Scientist: The target is the HTH-type transcriptional regulator ImmR, from Bacillota.

Target sequence: MNQEQQKLITGKRIRLQREAKQFSQDVLAEKLNMKRSNIANYESGRVMPPGNIIKELSDIFGVSSDYLLGRSDSINQIQDKIPSGIYMRMAKEAEEMGIPEEDMELIFEMYKRFKKAND

Starting binder: MSEKEKKARRKELEKRLAVQEKKLDKEGEKLLKAVDANEEDITEPIRNFLGAAQEFLKTLRELDAVP

Backbone model:
Amino acid sequence: MNQEQQKLITGKRIRLQREAKQFSQDVLAEKLNMKRSNIANYESGRVMPPGNIIKELSDIFGVSSDYLLGRSDSINQIQDKIPSGIYMRMAKEAEEMGIPEEDMELIFEMYKRFKKAND
Amino acid sequence: MSEKEKKARRKELEKRLAVQEKKLDKEGEKLLKAVDANEEDITEPIRNFLGAAQEFLKTLRELDAVP
């Protein structure tokens, strides 16, 4: 995987995690003390975030730096698991509602975050 | 779109997003309670949560699309 491909993967993962946190690009930029345009450039894969920014994003999102950098497919080492029944039922209802498959990963991440916040 | 119009559009979307976020959080909590209570039929809480998430994401992406 070359550096251009890595920037695209990192950008997609930042956007996924930001939207799962329910942050706008402006809100995330504010948390990082930077301009919204910097976030947009990271998410598009135009610019690779520096290592210190990757670390801050990892802390904000609660995911590993390796995940953000495309070195691992795992969002977390261990996350409180969604029982397979609820996952399957949510996926079934989402399909019937016409929710795009690409949004389902994001919505599941939202559910996991709600569960964690209420524990 | 003028800078004044962009600012007004962002402000409108931010207000809508705040309302939608509260609804999403409420439906998420209701779904969690239904799951934790091991309720037999949780179809309605699931669909309400999914709908609220869909509306929120649509508005969030509209906000991010304002130049």

Colleague: All structures and binding effects here are computed estimates, untested by experiment.

Scientist: The first binder mutant has isoleucine in place of Phe49 and histidine in place of Leu60. Phe49 rests against the target's Met90, Ile107, Tyr111 and Phe114, and Leu60 against its Glu19, Phe23 and Ser24. Does binding go down?

Colleague: Yes, predicted binding drops sharply. Ile49 only grazes Tyr111, while His60 keeps Glu19 and hydrogen-bonds to the Phe23 backbone. Short, branched isoleucine may fit the hydrophobic patch poorly, though either swap could be responsible.

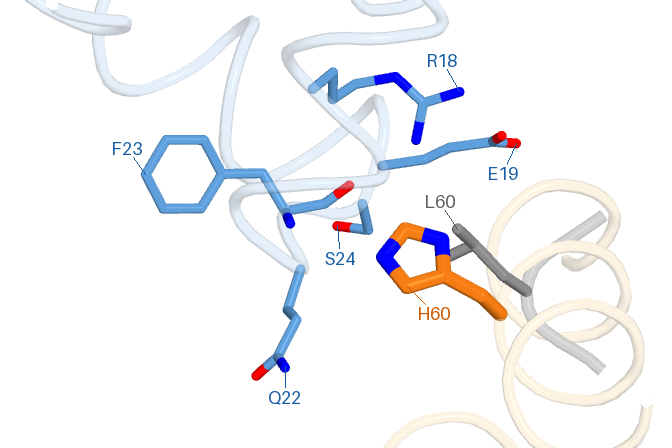
Histidine in place of binder Leu60 near Glu19, Phe23 and Ser24, with the old side chain gray, the new one orange and target residues blue. Here and below, any dashes link polar atoms that lie close in one sampled model; the text goes by what most predictions agree on, which may be fewer bonds.

Scientist: What is your estimate for proline in place of Leu31 and lysine in place of Asp64? Leu31 touches the target's Tyr111, while Asp64 forms a salt bridge with its Arg18 and backbone hydrogen bonds with Gln25 and Arg36.

Colleague: Weaker binding, by this estimate. Pro31 skims Ile86 and Tyr111, and Lys64 finds no lasting partner. Proline probably strains the first helix, and a positive charge suits the arginines poorly.

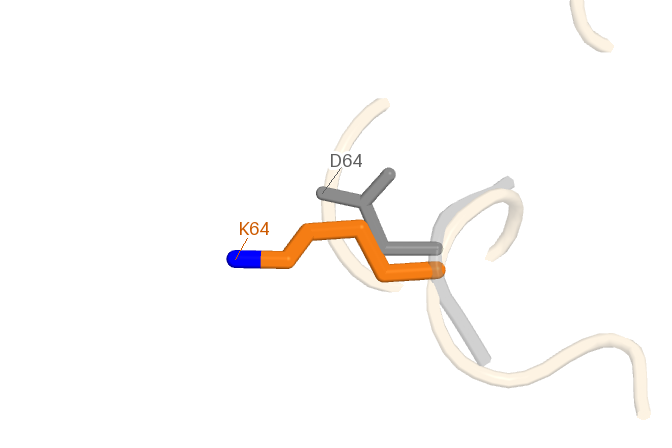
Lysine in place of binder Asp64, with the old binder overlaid on the new pose and no target residue near enough to draw.

Scientist: Take leucine in place of Val35, tyrosine in place of Leu50 and lysine in place of Leu63. Val35 touches the target's Ile86, Leu50 its Glu93, Ala94, Met97 and Ile99, and Leu63 its Ser24. Should I expect a change?

Colleague: A predicted change for the worse, despite added contacts. Leu35 gains Tyr111, Tyr50 reaches Ile107 and hydrogen-bonds to the Met90 backbone, and Lys63 pairs with Asp26. Burying tyrosine's hydroxyl may be costly, but the contacts don't explain the loss.

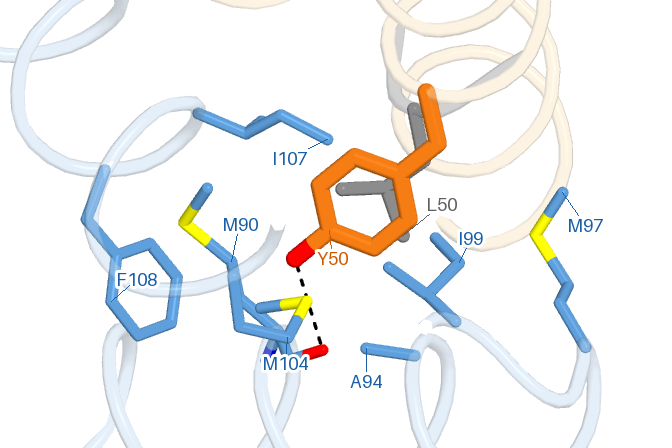
Tyrosine in place of binder Leu50, among target Met90, Ala94, Met97, Ile99 and Ile107.

Scientist: Up, down or flat for phenylalanine in place of Leu24, methionine in place of Leu57 and tryptophan in place of Asp64? Leu24 meets the target's Met110 and Phe114, Leu57 its Leu106 and Met110, and Asp64 its Arg18, Gln25 and Arg36.

Colleague: Down, in the prediction. Met57 adds Asp103 and Ile107, but Phe24 loses Phe114 and Trp64 makes no stable contact. The lost polar bonds may contribute.

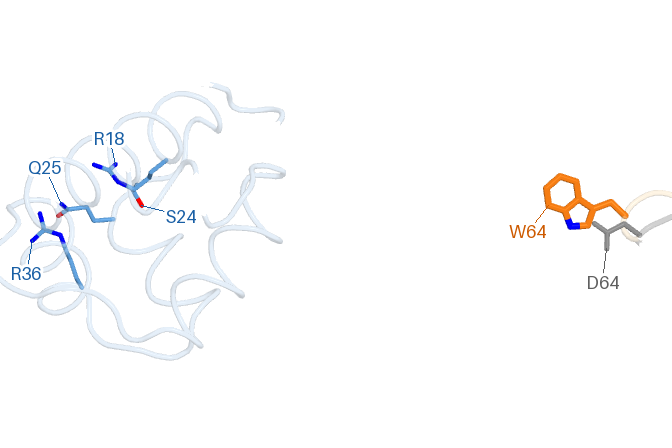
Tryptophan in place of binder Asp64, near target Arg18, Gln25 and Arg36.

Scientist: Now glutamate in place of Asp41, which brushes the target's Arg89, and leucine in place of Phe49 on the hydrophobic patch. True or false: this binds less tightly than the current lead, still our starting design.

Colleague: False; predicted binding is roughly equal. Glu41 has no regular partner, and Leu49 lightly touches Met90, Tyr111 and Phe114. Leucine may suit this helical site better than isoleucine, though the accompanying swaps differ.

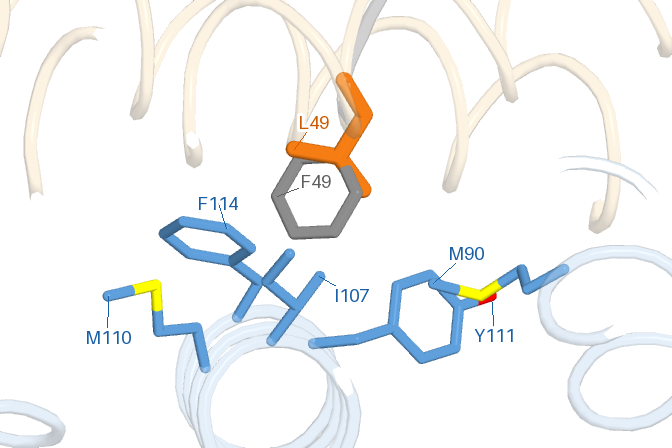
Leucine in place of binder Phe49, beside target Met90, Tyr111 and Phe114.

Scientist: Is binding diminished with histidine in place of Arg61 and asparagine in place of Asp64? Arg61 forms salt bridges with the target's Glu19 and Asp103, and Asp64 with its Arg18.

Colleague: No, it is predicted to stay about level, so the starting design remains. The bridges disappear, leaving His61 with faint contacts and Asn64 against Gln25. Both old residues also sat near like charges, Arg15 and Glu19 respectively, so relieved repulsion may offset the loss.

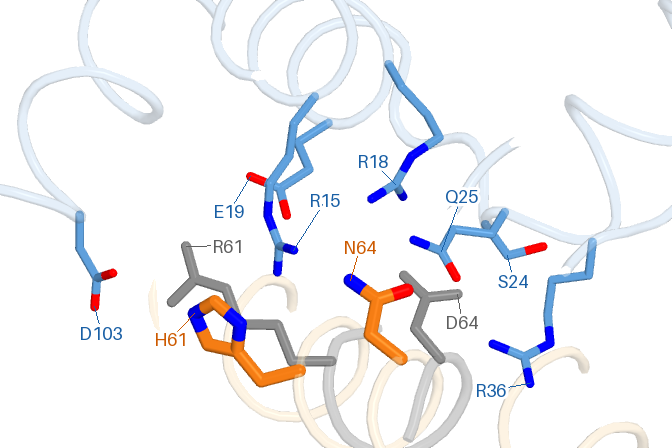
Histidine in place of binder Arg61 and asparagine in place of Asp64, near target Arg15, Arg18, Glu19, Gln25 and Asp103.

Scientist: Consider glutamine in place of Asp36, asparagine in place of Phe49 and threonine in place of Asp64. Asp36 grazes the target's Lys115, Phe49 covers the hydrophobic patch, and Asp64 pairs with its Arg18. Does binding fall?

Colleague: Yes, steeply in the model, and the pose shifts. Gln36 and Thr64 hold nothing consistently, and Asn49 keeps only Tyr111, with a hydrogen bond. A small polar residue probably cannot replace that hydrophobic cover.

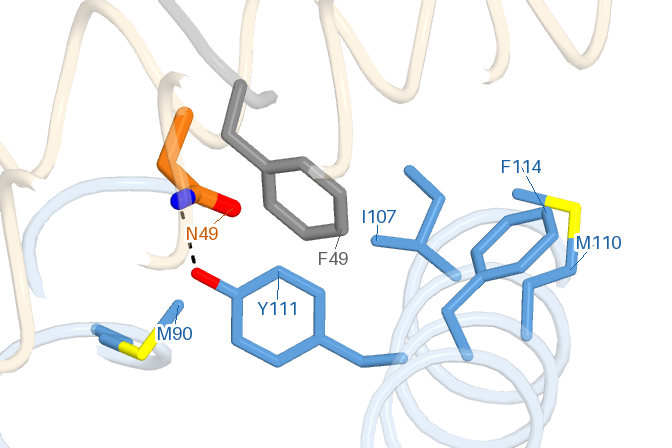
Asparagine in place of binder Phe49, near target Ile107, Tyr111 and Phe114.

Scientist: How would you estimate tyrosine in place of both Gly28 and Asp36, with leucine in place of Phe56? Gly28 skims the target's Phe114, Asp36 its Lys115, and Phe56 lies against its Gln22 and Met110.

Colleague: That weakens predicted binding. Tyr28 meets Tyr111 and Phe114, Tyr36 finds no partner, and Leu56 just reaches Met110. Binder Leu32 loses Phe114 and Lys115, so the ring at 28 may crowd it.

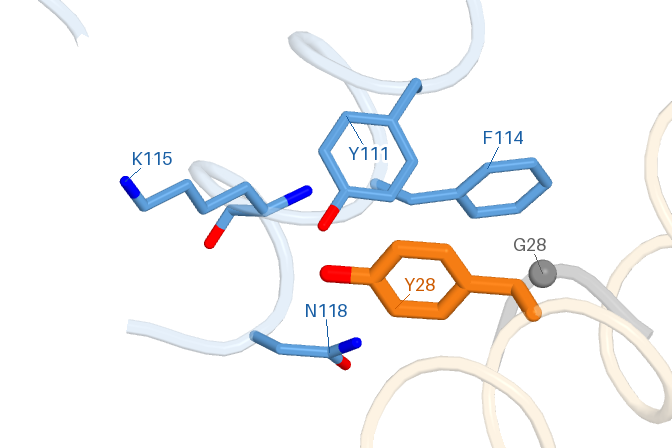
Tyrosine in place of binder Gly28, beside target Tyr111 and Phe114.

Scientist: Would phenylalanine in place of Leu50 and arginine in place of Phe56 leave binding intact? Leu50 sits among the target's Glu93, Ala94, Met97 and Ile99, and Phe56 against its Gln22 and Met110.

Colleague: They change it for the better, by prediction, and this mutant becomes the current lead. Phe50 gives up Glu93 but adds Met90, Ile107 and Phe108, plausibly filling the pocket without tyrosine's hydroxyl. Arg56 hydrogen-bonds to the side chain and backbone of Gln22. Either or both could help.

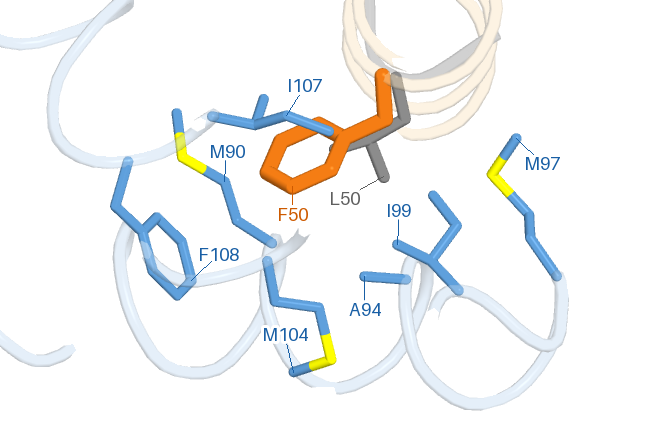
Phenylalanine in place of binder Leu50, among target Met90, Met97, Ile99, Ile107 and Phe108.

Scientist: From that lead, try tryptophan in place of Val35, histidine in place of Arg56 and lysine in place of Asp64. The old residues touch the target's Ile86, Gln22 and Arg18, respectively. Up, down or flat?

Colleague: Far down, as modelled. Trp35 adds Lys21 and Gly85, but His56 trades the Gln22 bonds for contact with Met110, and Lys64 is unpartnered. Losing both polar attachments probably outweighs the extra bulk.

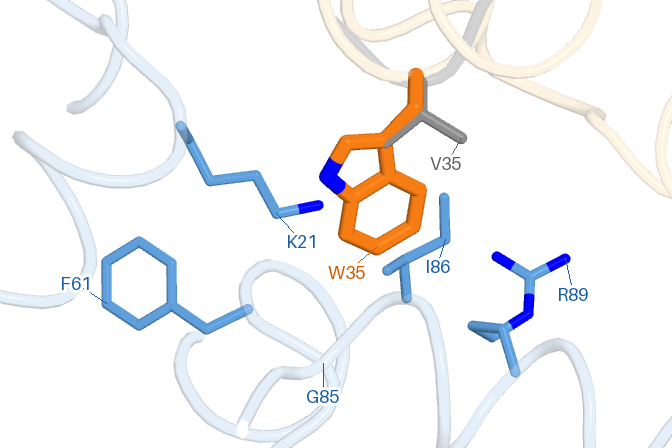
Tryptophan in place of binder Val35 near target Lys21, Gly85 and Ile86, with the old binder overlaid on the new pose.

Scientist: Next is asparagine in place of both Arg56, which bonds to the target's Gln22, and Asp64, which pairs with its Arg18. True or false: this binds less tightly than the current lead.

Colleague: True, according to the prediction. Asn56 merely brushes Met110, and Asn64 has no lasting contact. Since Asn64 was tolerated in an earlier mutant, I suspect the shorter side chain at 56.

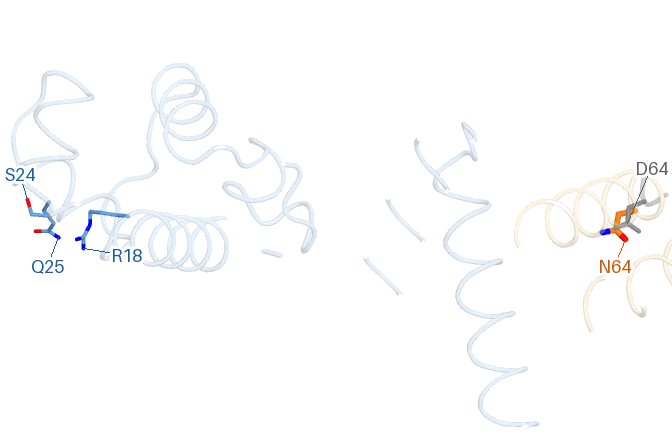
Asparagine in place of binder Asp64, near target Arg18, Ser24 and Gln25.

Scientist: Is binding diminished by lysine in place of Arg10 and proline in place of both Ile42 and Gln54? In this lead Arg10 pairs with the target's Asp26, Ile42 touches its Arg89, and Gln54 its Ile99.

Colleague: Yes, predicted binding is diminished. Lys10 keeps the salt bridge, Pro42 loosens from Arg89, and Pro54 touches Ile99 and Ile107. Proline lacks a backbone hydrogen-bond donor, so it may distort the second helix at 54.

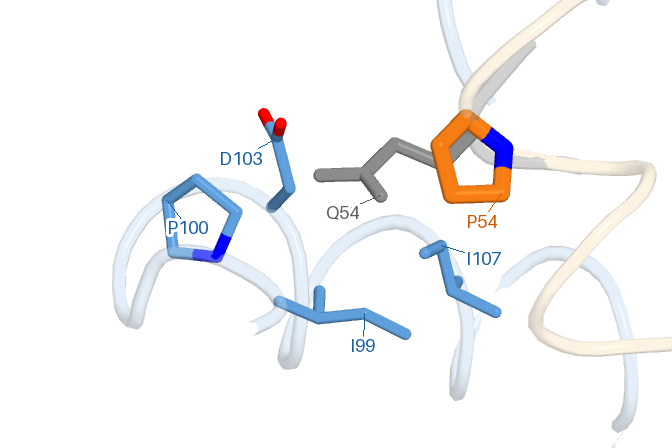
Proline in place of binder Gln54, beside target Ile99 and Ile107.

Scientist: What about tyrosine in place of Leu32, tryptophan in place of Phe49 and lysine in place of Arg56? Leu32 touches the target's Tyr111, Phe114, Lys115 and Asn118, Phe49 now its Ile107, Met110, Tyr111 and Phe114, and Arg56 its Gln22. Does binding drop?

Colleague: Yes, the predicted drop is large. Tyr32 hydrogen-bonds to Asp119 but leaves Tyr111 and Phe114, and Trp49 loses Phe114 too. Lys56 keeps Gln22's side chain but not its backbone. The larger rings may not fit around Phe114.

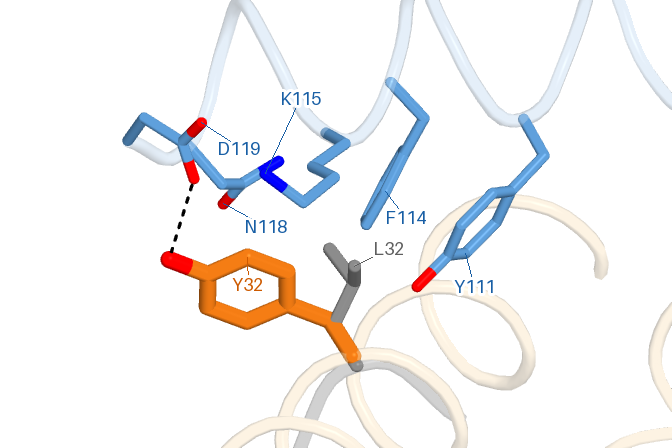
Tyrosine in place of binder Leu32, near target Tyr111, Phe114, Lys115, Asn118 and Asp119.

Scientist: What is your estimate for tyrosine in place of Glu39, lysine in place of Gln54 and threonine in place of Asp64? Glu39 grazes the target's Arg89, Gln54 rests on its Ile99, and Asp64 bonds to Arg18, Gln25 and Arg36.

Colleague: Much weaker binding, by this estimate. Tyr39 still skims Arg89, Lys54 makes only slight contacts, and Thr64 just leans on Gln25. Charge beside hydrophobic Ile99 and the lost polar bonds may both hurt, though the contacts hardly explain so large a fall.

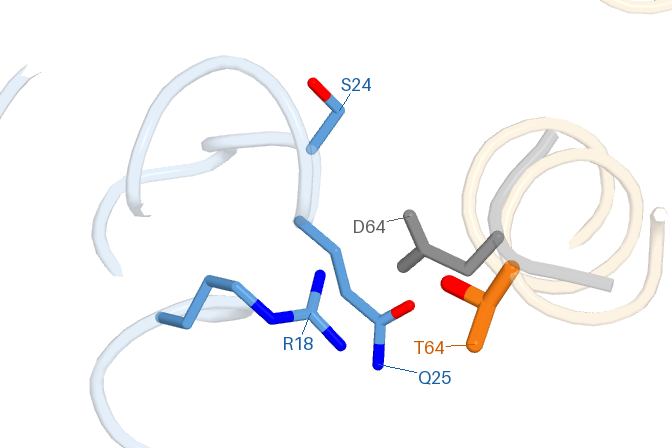
Threonine in place of binder Asp64, near target Arg18, Ser24 and Gln25.

Scientist: Should I expect a change with methionine in place of Glu29, valine in place of Leu32 and arginine in place of Lys33? Only Leu32 has regular contacts, with the target's Tyr111, Phe114, Lys115 and Asn118.

Colleague: A predicted change for the better, making this the current lead. Val32 keeps all four partners, Met29 adds Phe114 and Asn118, and Arg33 brushes Asn118. Binder Asp36 also gains a hydrogen bond to Asn118. Extra cover over Phe114 is a plausible reason, but no swap is isolated.

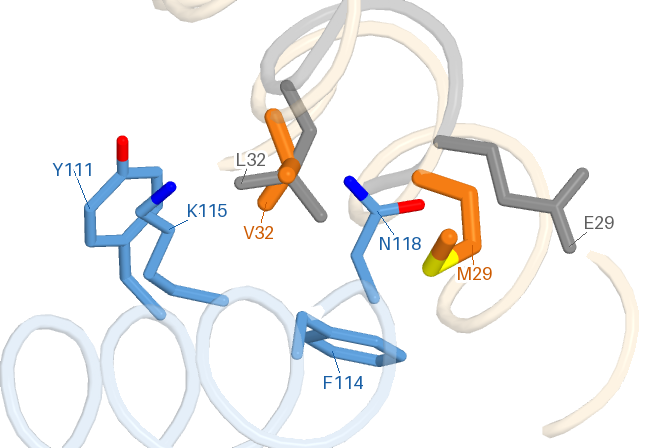
Valine in place of binder Leu32 and methionine in place of Glu29, beside target Tyr111, Phe114, Lys115 and Asn118.

Scientist: On that lead, put alanine in place of Lys4, arginine in place of Lys30 and phenylalanine in place of Leu31. Neither lysine has a partner, while Leu31 touches the target's Met90 and Tyr111. Up, down or flat?

Colleague: Roughly flat, as predicted, so these swaps aren't kept. Ala4 and Arg30 stay out of contact, and Phe31 touches the same pair, suggesting the ring adds little.

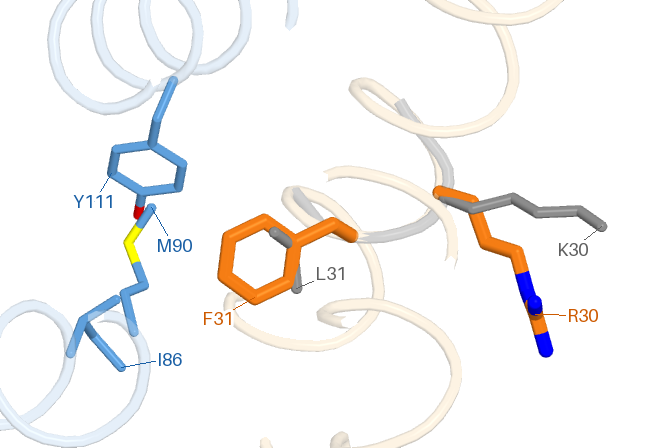
Phenylalanine in place of binder Leu31 and arginine in place of Lys30, with target Ile86, Met90 and Tyr111.

Scientist: Take alanine in place of both Glu40 and Phe49, and proline in place of Asp64. Glu40's backbone bonds to the target's Arg89, Phe49 covers the hydrophobic patch, and Asp64 holds Arg18 and Gln25. True or false: binding is looser.

Colleague: True, much looser in the prediction. Ala40 only skims Arg89, and Ala49 and Pro64 lose their contacts. Alanine likely leaves a gap at 49, while proline may disturb the helix end.

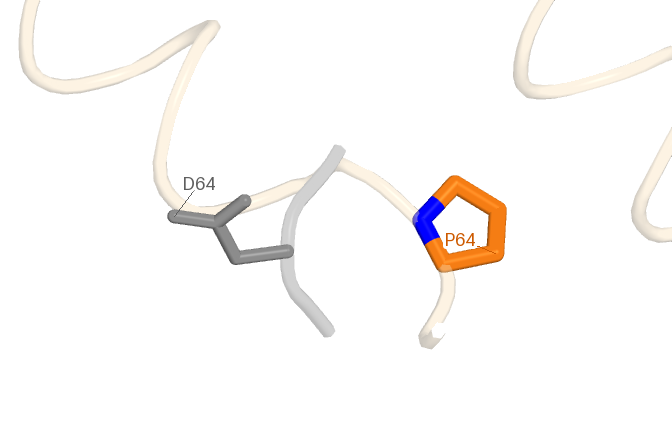
Proline in place of binder Asp64, with the old binder overlaid on the new pose and no target residue near enough to draw.

Scientist: Which design is best overall?

Colleague: The current lead, carrying Met29, Val32, Arg33, Phe50 and Arg56. It is predicted to bind far better than the start, with a confidently modelled interface.

Final binder: MSEKEKKARRKELEKRLAVQEKKLDKEGMKLVRAVDANEEDITEPIRNFFGAAQERLKTLRELDAVP

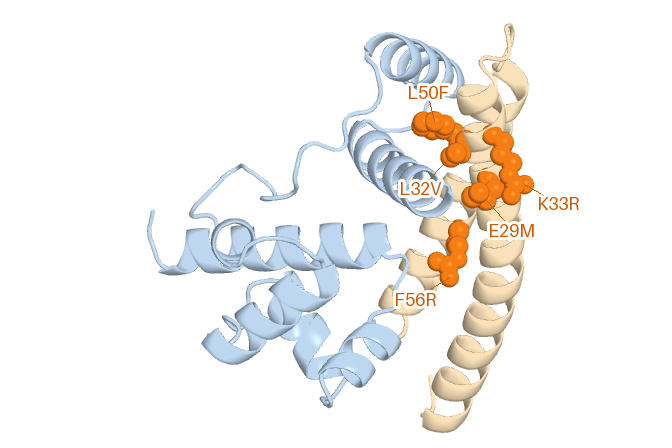
The whole final complex, with the target pale blue, the binder pale orange and the changed side chains as orange spheres.

Scientist: So what does this target want from a binder?

Colleague: The predictions favor hydrophobic cover with polar bonds at its edge, though every swap came in combination. Binder Phe50 fills the pocket around the target's Met90, Met97 and Phe108, with binder Ile46 and Leu57 flanking it. Position 49 suits phenylalanine, or perhaps leucine, against the target's Tyr111 and Phe114, and binder Met29 and Val32 extend that cover.

At the edge, they favor binder Arg56 reaching the target's Gln22 and binder Asp64 facing its Arg18, although asparagine at 64 is tolerated in one combination. They disfavor proline within helices, lysine at 64, and tiny, polar, beta-branched or oversized residues at 49. Extra contacts alone do not ensure better predicted binding.